Scientist: The target is a winged helix-turn-helix transcriptional regulator: MTSSTLARTFEALSDERRCRVVELLGTAPRSAGELAQQTGLSASAMSRHLRVLLELELITDSRHPDDARVRMFSLRPERLADCRSWLDQVQAHWQQNLAAFKQHVEKSTPSKGKPDRRTSQGGRAS

The starting minibinder is: STFAEEIIRRLARLAAEVVIEARKAGLEGSPEARKFIRDIRDHAVDFVVEFAGEDPEDVARRFYRRMAEFVAQ

All structures and effects on binding discussed here are computed, not measured.

What does L14H+L27F do to the binder?

Colleague: L14, in helix 1, rests against target Q91, W94 and Q95, and loop residue L27 against target V105. The pair is predicted to impair binding, and no reliable pose emerges. Polar histidine may suit the surface around W94 poorly.

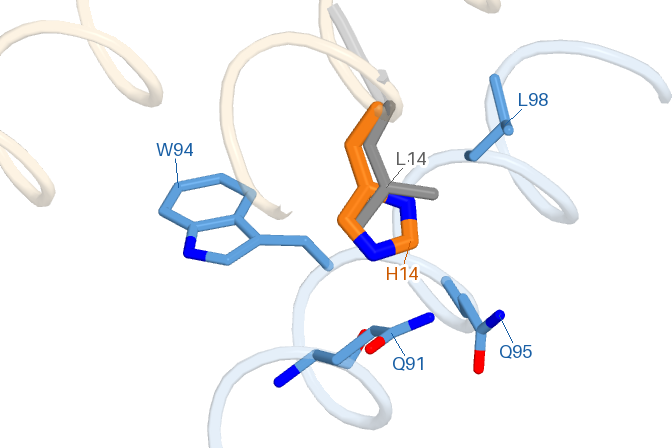
L14H overlaid on the parent's pose near target Q91, W94, Q95 and L98, with the old side chain gray, the new orange and target residues blue. Each close-up shows one of several predicted models, with close polar atoms joined by dashes; the text counts only contacts that most of the models share.

Scientist: What about E17R+E32Q?

Colleague: E17 lies against target L98, while E32, in helix 2, grazes target F101 and H104. This variant is predicted to be severely damaging. It cannot be placed with confidence, so contacts offer no explanation.

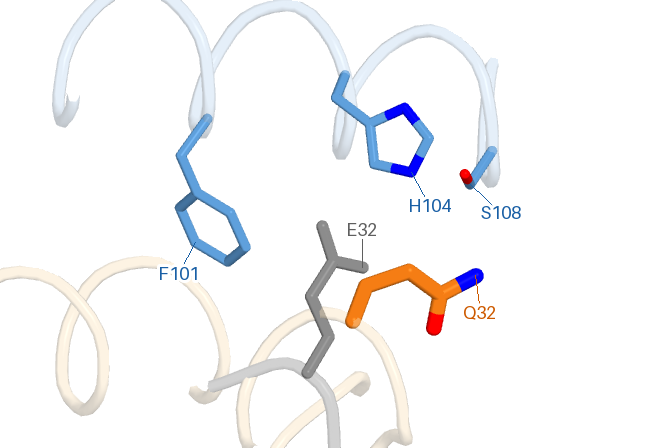
E32Q beside target F101, H104 and S108.

Scientist: And F3M+E6L, early in helix 1?

Colleague: F3 sits among target F10, L13, C83 and L87, and E6 just reaches L87. Together the changes are predicted to impair binding. Without a dependable pose, the cause is unclear.

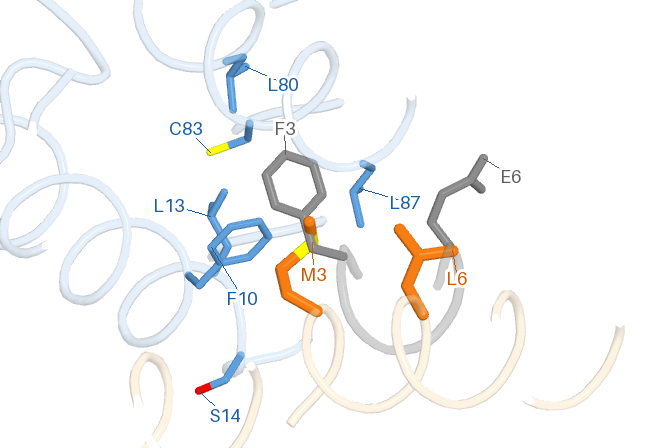
F3M+E6L with target F10, L13, C83 and L87.

Scientist: How does F3M+I7L fare?

Colleague: F3 occupies that same hydrophobic patch, and I7 touches target L87. This pair is predicted to improve binding greatly and becomes the parent, the design that subsequent changes build on. M3 keeps the old contacts and adds a backbone-to-backbone hydrogen bond with target L13. L7 reaches target F10 and W86 as well as L87. Binder A4 and V48 also meet F10, and A4 gains a backbone hydrogen bond to target S14. Flexible methionine and leucine's different branching may together let the helix settle closer.

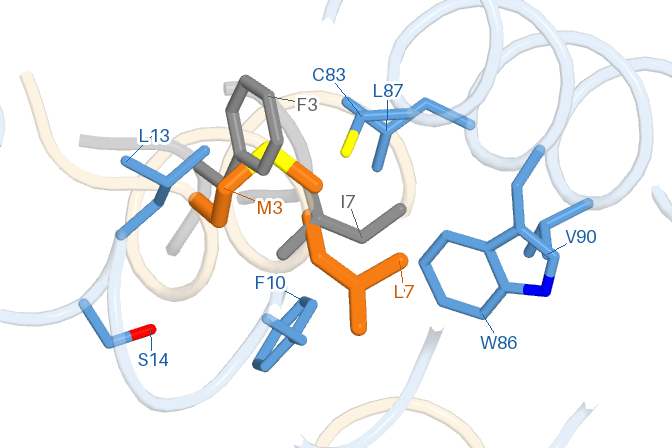
F3M+I7L among target F10, L13, S14, W86 and L87.

Scientist: What happens with A25Y+F36Y?

Colleague: A25 touches target V105, and F36, in helix 2, covers target W94, N97, L98 and F101. The tyrosines are predicted to be tolerated, with binding about unchanged, so the parent stays. Y25 adds target E106 and G113, while Y36 gives up W94 and L98. Gains and losses may cancel.

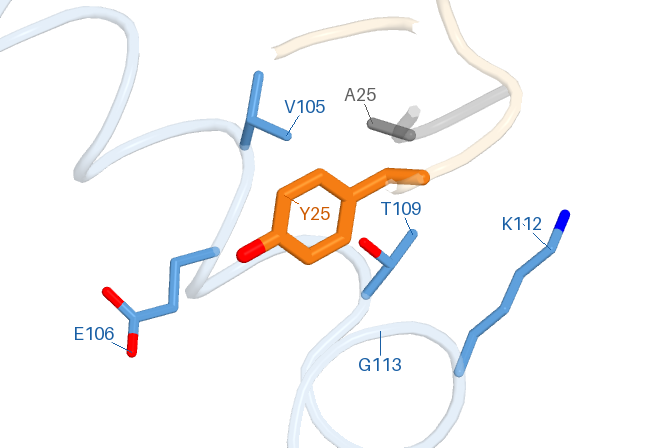
A25Y near target V105, E106 and G113.

Scientist: And G26V+D39V?

Colleague: Loop residue G26 has no consistent partner, and D39, in helix 2, leans on target W94. The valines are predicted to impair binding sharply, leaving no trustworthy pose. Valine could strain a loop that needs glycine's flexibility, or fit badly beside W94.

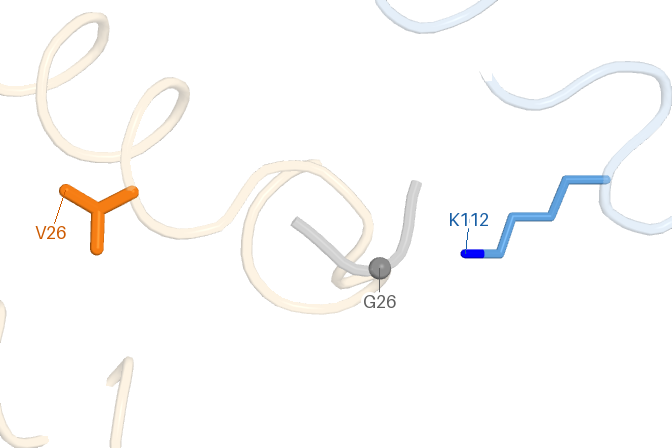
G26V overlaid on the parent's pose, with target K112.

Scientist: What comes of M3D+F36I?

Colleague: M3 fills the patch around target F10 and L13, and F36 lies by target W94 and F101. The combination is predicted to be highly damaging. The binder's placement is uncertain, but burying a charged aspartate in a hydrophobic patch would probably be costly.

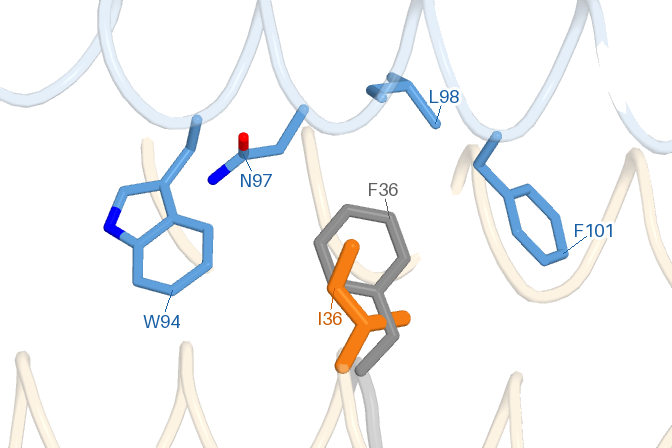
F36I overlaid on the parent's pose near target W94, N97, L98 and F101.

Scientist: How about L7I+E17D?

Colleague: L7 spans target F10, W86 and L87, and E17 meets target L98. These changes are predicted to impair binding greatly. D17 still touches L98, but I7 keeps only L87. Binder A4 and V48 lose F10, and A4's hydrogen bond to target S14 disappears. That reverses contacts gained earlier, suggesting that leucine's shape matters, although D17 may contribute.

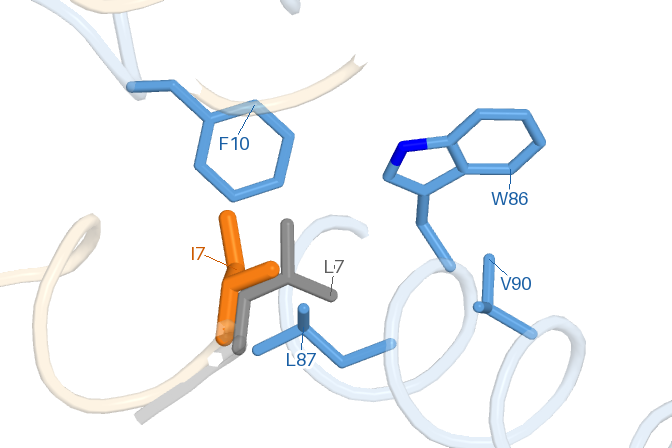
L7I with target F10, W86, L87 and V90.

Scientist: What does A4P+F36E do?

Colleague: A4 contacts target F10 and S14, and F36 still covers target W94, N97, L98 and F101. The variant is predicted to be advantageous and becomes the parent. P4 nestles against F10 and S14 without the backbone hydrogen bond, E36 retains only F101, and binder F47 picks up target L6. Proline often fits a helix's first turn and may steady this one, though neither change is tested alone.

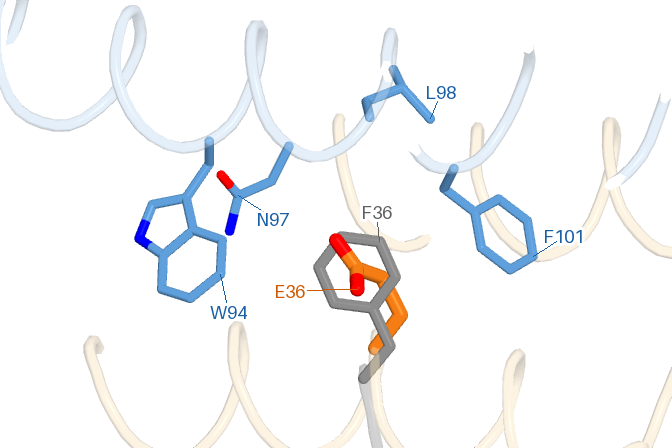
F36E beside target W94, N97, L98 and F101.

Scientist: And T2K+I40V?

Colleague: T2, just before helix 1, touches target S14, E16 and C19, while I40, in helix 2, presses on target W94. The pair is predicted to impair binding, even though K2 adds target D15 and V40 still meets W94. The shorter valine may cover the ring less well, but the contacts don't settle it.

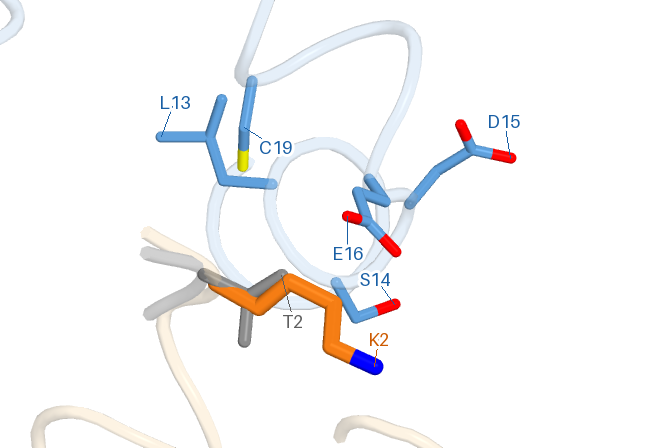
T2K near target S14, D15, E16 and C19.

Scientist: What about P4K+A33L?

Colleague: P4 rests on target F10 and S14, and A33, in helix 2, on target F101. This is predicted to be very damaging. K4 keeps both partners and forms a backbone hydrogen bond to S14, but L33 hardly reaches F101. Binder A25 and F47 lose target V105 and L6, respectively. Extra bulk at 33, or the loss of proline's rigidity, may shift the helices.

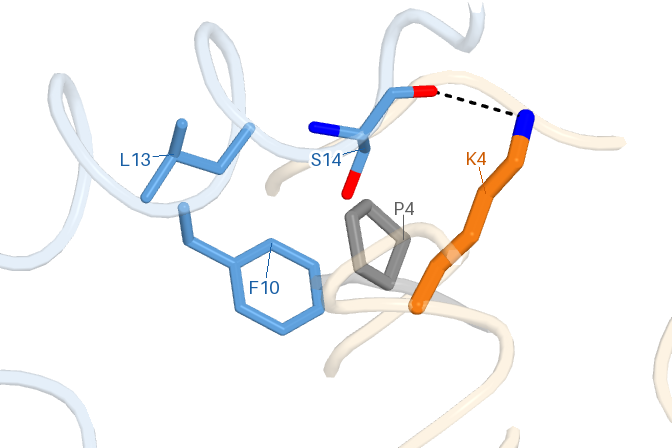
P4K with target F10, L13 and S14.

Scientist: How does A25M+A52H compare with the parent?

Colleague: A25, in helix 1, touches target V105, and A52, in helix 2, target F10. Replacing both is predicted to impair binding severely. M25 adds target E106, H52 trades F10 for contact and a hydrogen bond with target S14, and binder A22 loses target F101. Since a bulky tyrosine at 25 is tolerated in another variant, histidine seems the likelier problem.

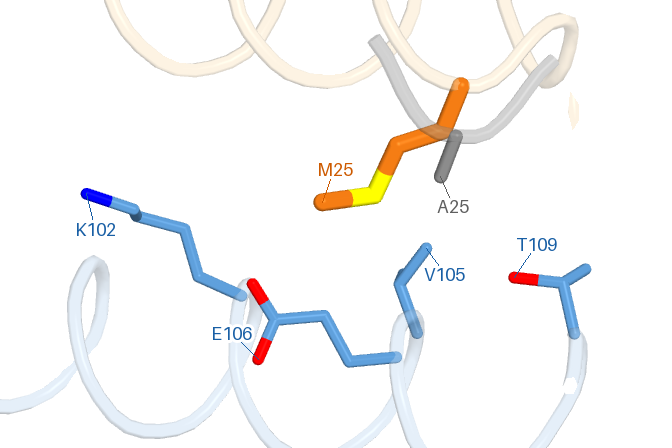
A25M near target K102, V105, E106 and T109.

Scientist: And T2W+E17R?

Colleague: T2 lies by target S14, E16 and C19, and E17 by target L98. The changes are predicted to be strongly damaging. R17 keeps L98, while W2 touches target L13 and C19. Binder M3 loses its hydrogen bond to L13, and V48 parts from target F10. The large ring may displace the binder's tip, though arginine at 17 also appears in an earlier unfavorable pair.

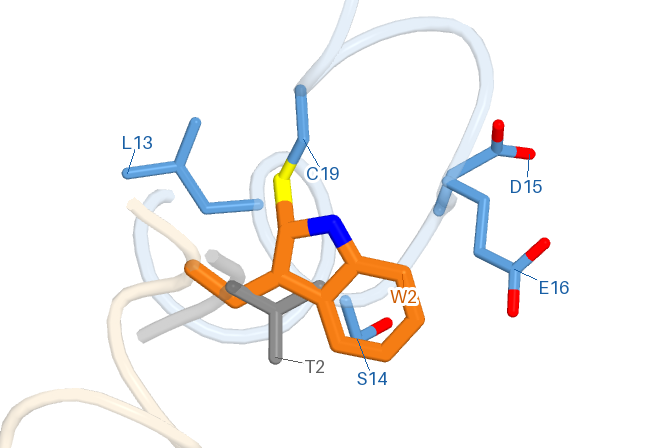
T2W beside target L13, S14, E16 and C19.

Scientist: What follows from L11V+E21D?

Colleague: Along helix 1, L11 contacts target V90 and W94, and E21 lies against target K102, near the like-charged E106. The pair is predicted to impair binding. V11 only brushes its partners, and D21 skims target L98, K102 and V105. Binder L7 gains V90, but A22 and A25 lose target F101 and V105. The new side chains are probably too short.

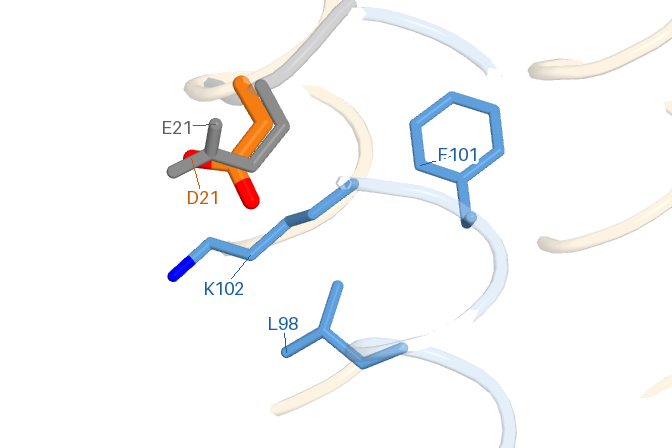
E21D with target L98, F101 and K102.

Scientist: What about M3L+P4L?

Colleague: M3 now touches target F10, L13, C83, W86 and L87, and P4 meets target F10 and S14. The leucines are predicted to impair binding greatly. L3 keeps the backbone hydrogen bond but loses W86 and L87, while L4 merely grazes S14. Binder L7 and V48 lose F10, and binder E5 approaches the like-charged target E16. Methionine's reach and proline's compact ring may both help seat this end.

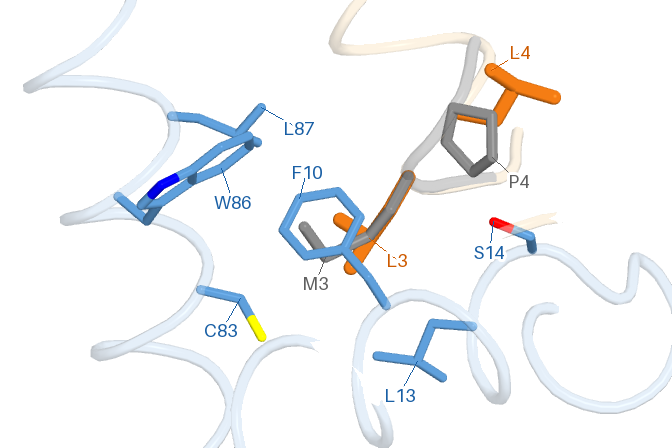
M3L+P4L among target F10, L13, S14, C83, W86 and L87.

Scientist: And L14V+F47I?

Colleague: L14 touches target Q91, W94 and Q95, and F47, in helix 2, target L6, F10 and W86. This variant is predicted to improve binding and is carried forward. V14 exchanges Q91 for target L98, and I47 keeps F10 and W86. Binder R10 now rests on Q91 and F51 on L6, although L7 loses W86 and H43 loses target V90. Smaller hydrophobic side chains may give their neighbors room to settle, but the two effects cannot be separated.

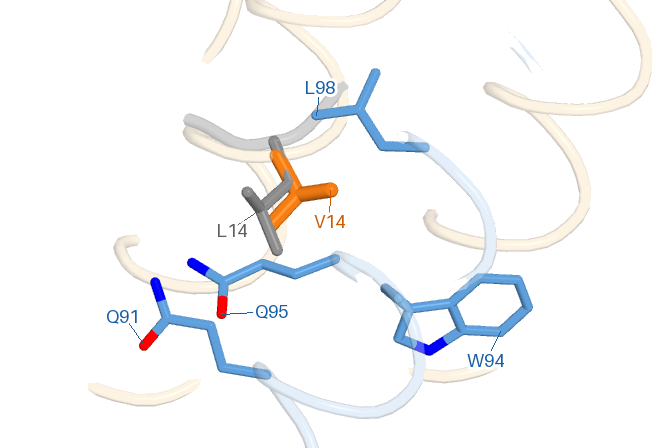
L14V beside target Q91, W94, Q95 and L98.

Scientist: Which design ranks best overall?

Colleague: The one carrying F3M+A4P+I7L+L14V+F36E+F47I, which has a confidently modelled interface and is predicted to bind far better than the start. Its sequence is: STMPEELIRRLARVAAEVVIEARKAGLEGSPEARKEIRDIRDHAVDIVVEFAGEDPEDVARRFYRRMAEFVAQ

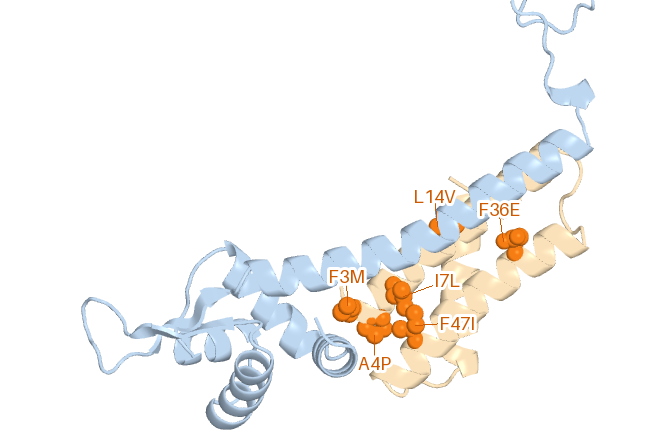
The final complex, with the target pale blue, the binder pale orange and side chains that differ from the start as orange spheres.

Scientist: So what does this target want from a binder?

Colleague: The predictions favor a close hydrophobic fit around target F10, L13, W86 and L87, with flexible methionine at binder position 3, proline at 4, leucine at 7 and isoleucine at 47, supported by V48, F51 and A52. Target W94 is surrounded by binder L11, V14, D39, I40 and H43, while binder V18, A22, A33 and E36 meet target F101. Position 36 needn't be aromatic. The polar links are binder M3's backbone hydrogen bond to L13, H43's hydrogen bond to W94, and R10's salt bridge to target D88 and hydrogen bond to Q91.

Because the changes come in pairs, preferences at single positions are inferences. With that caution, the predictions favor keeping binder T2, E17 and G26, and avoiding charge at 3, isoleucine at 7, histidine at 14, bulk at 4, 33 and 52, and shorter side chains at 11, 21 and 40.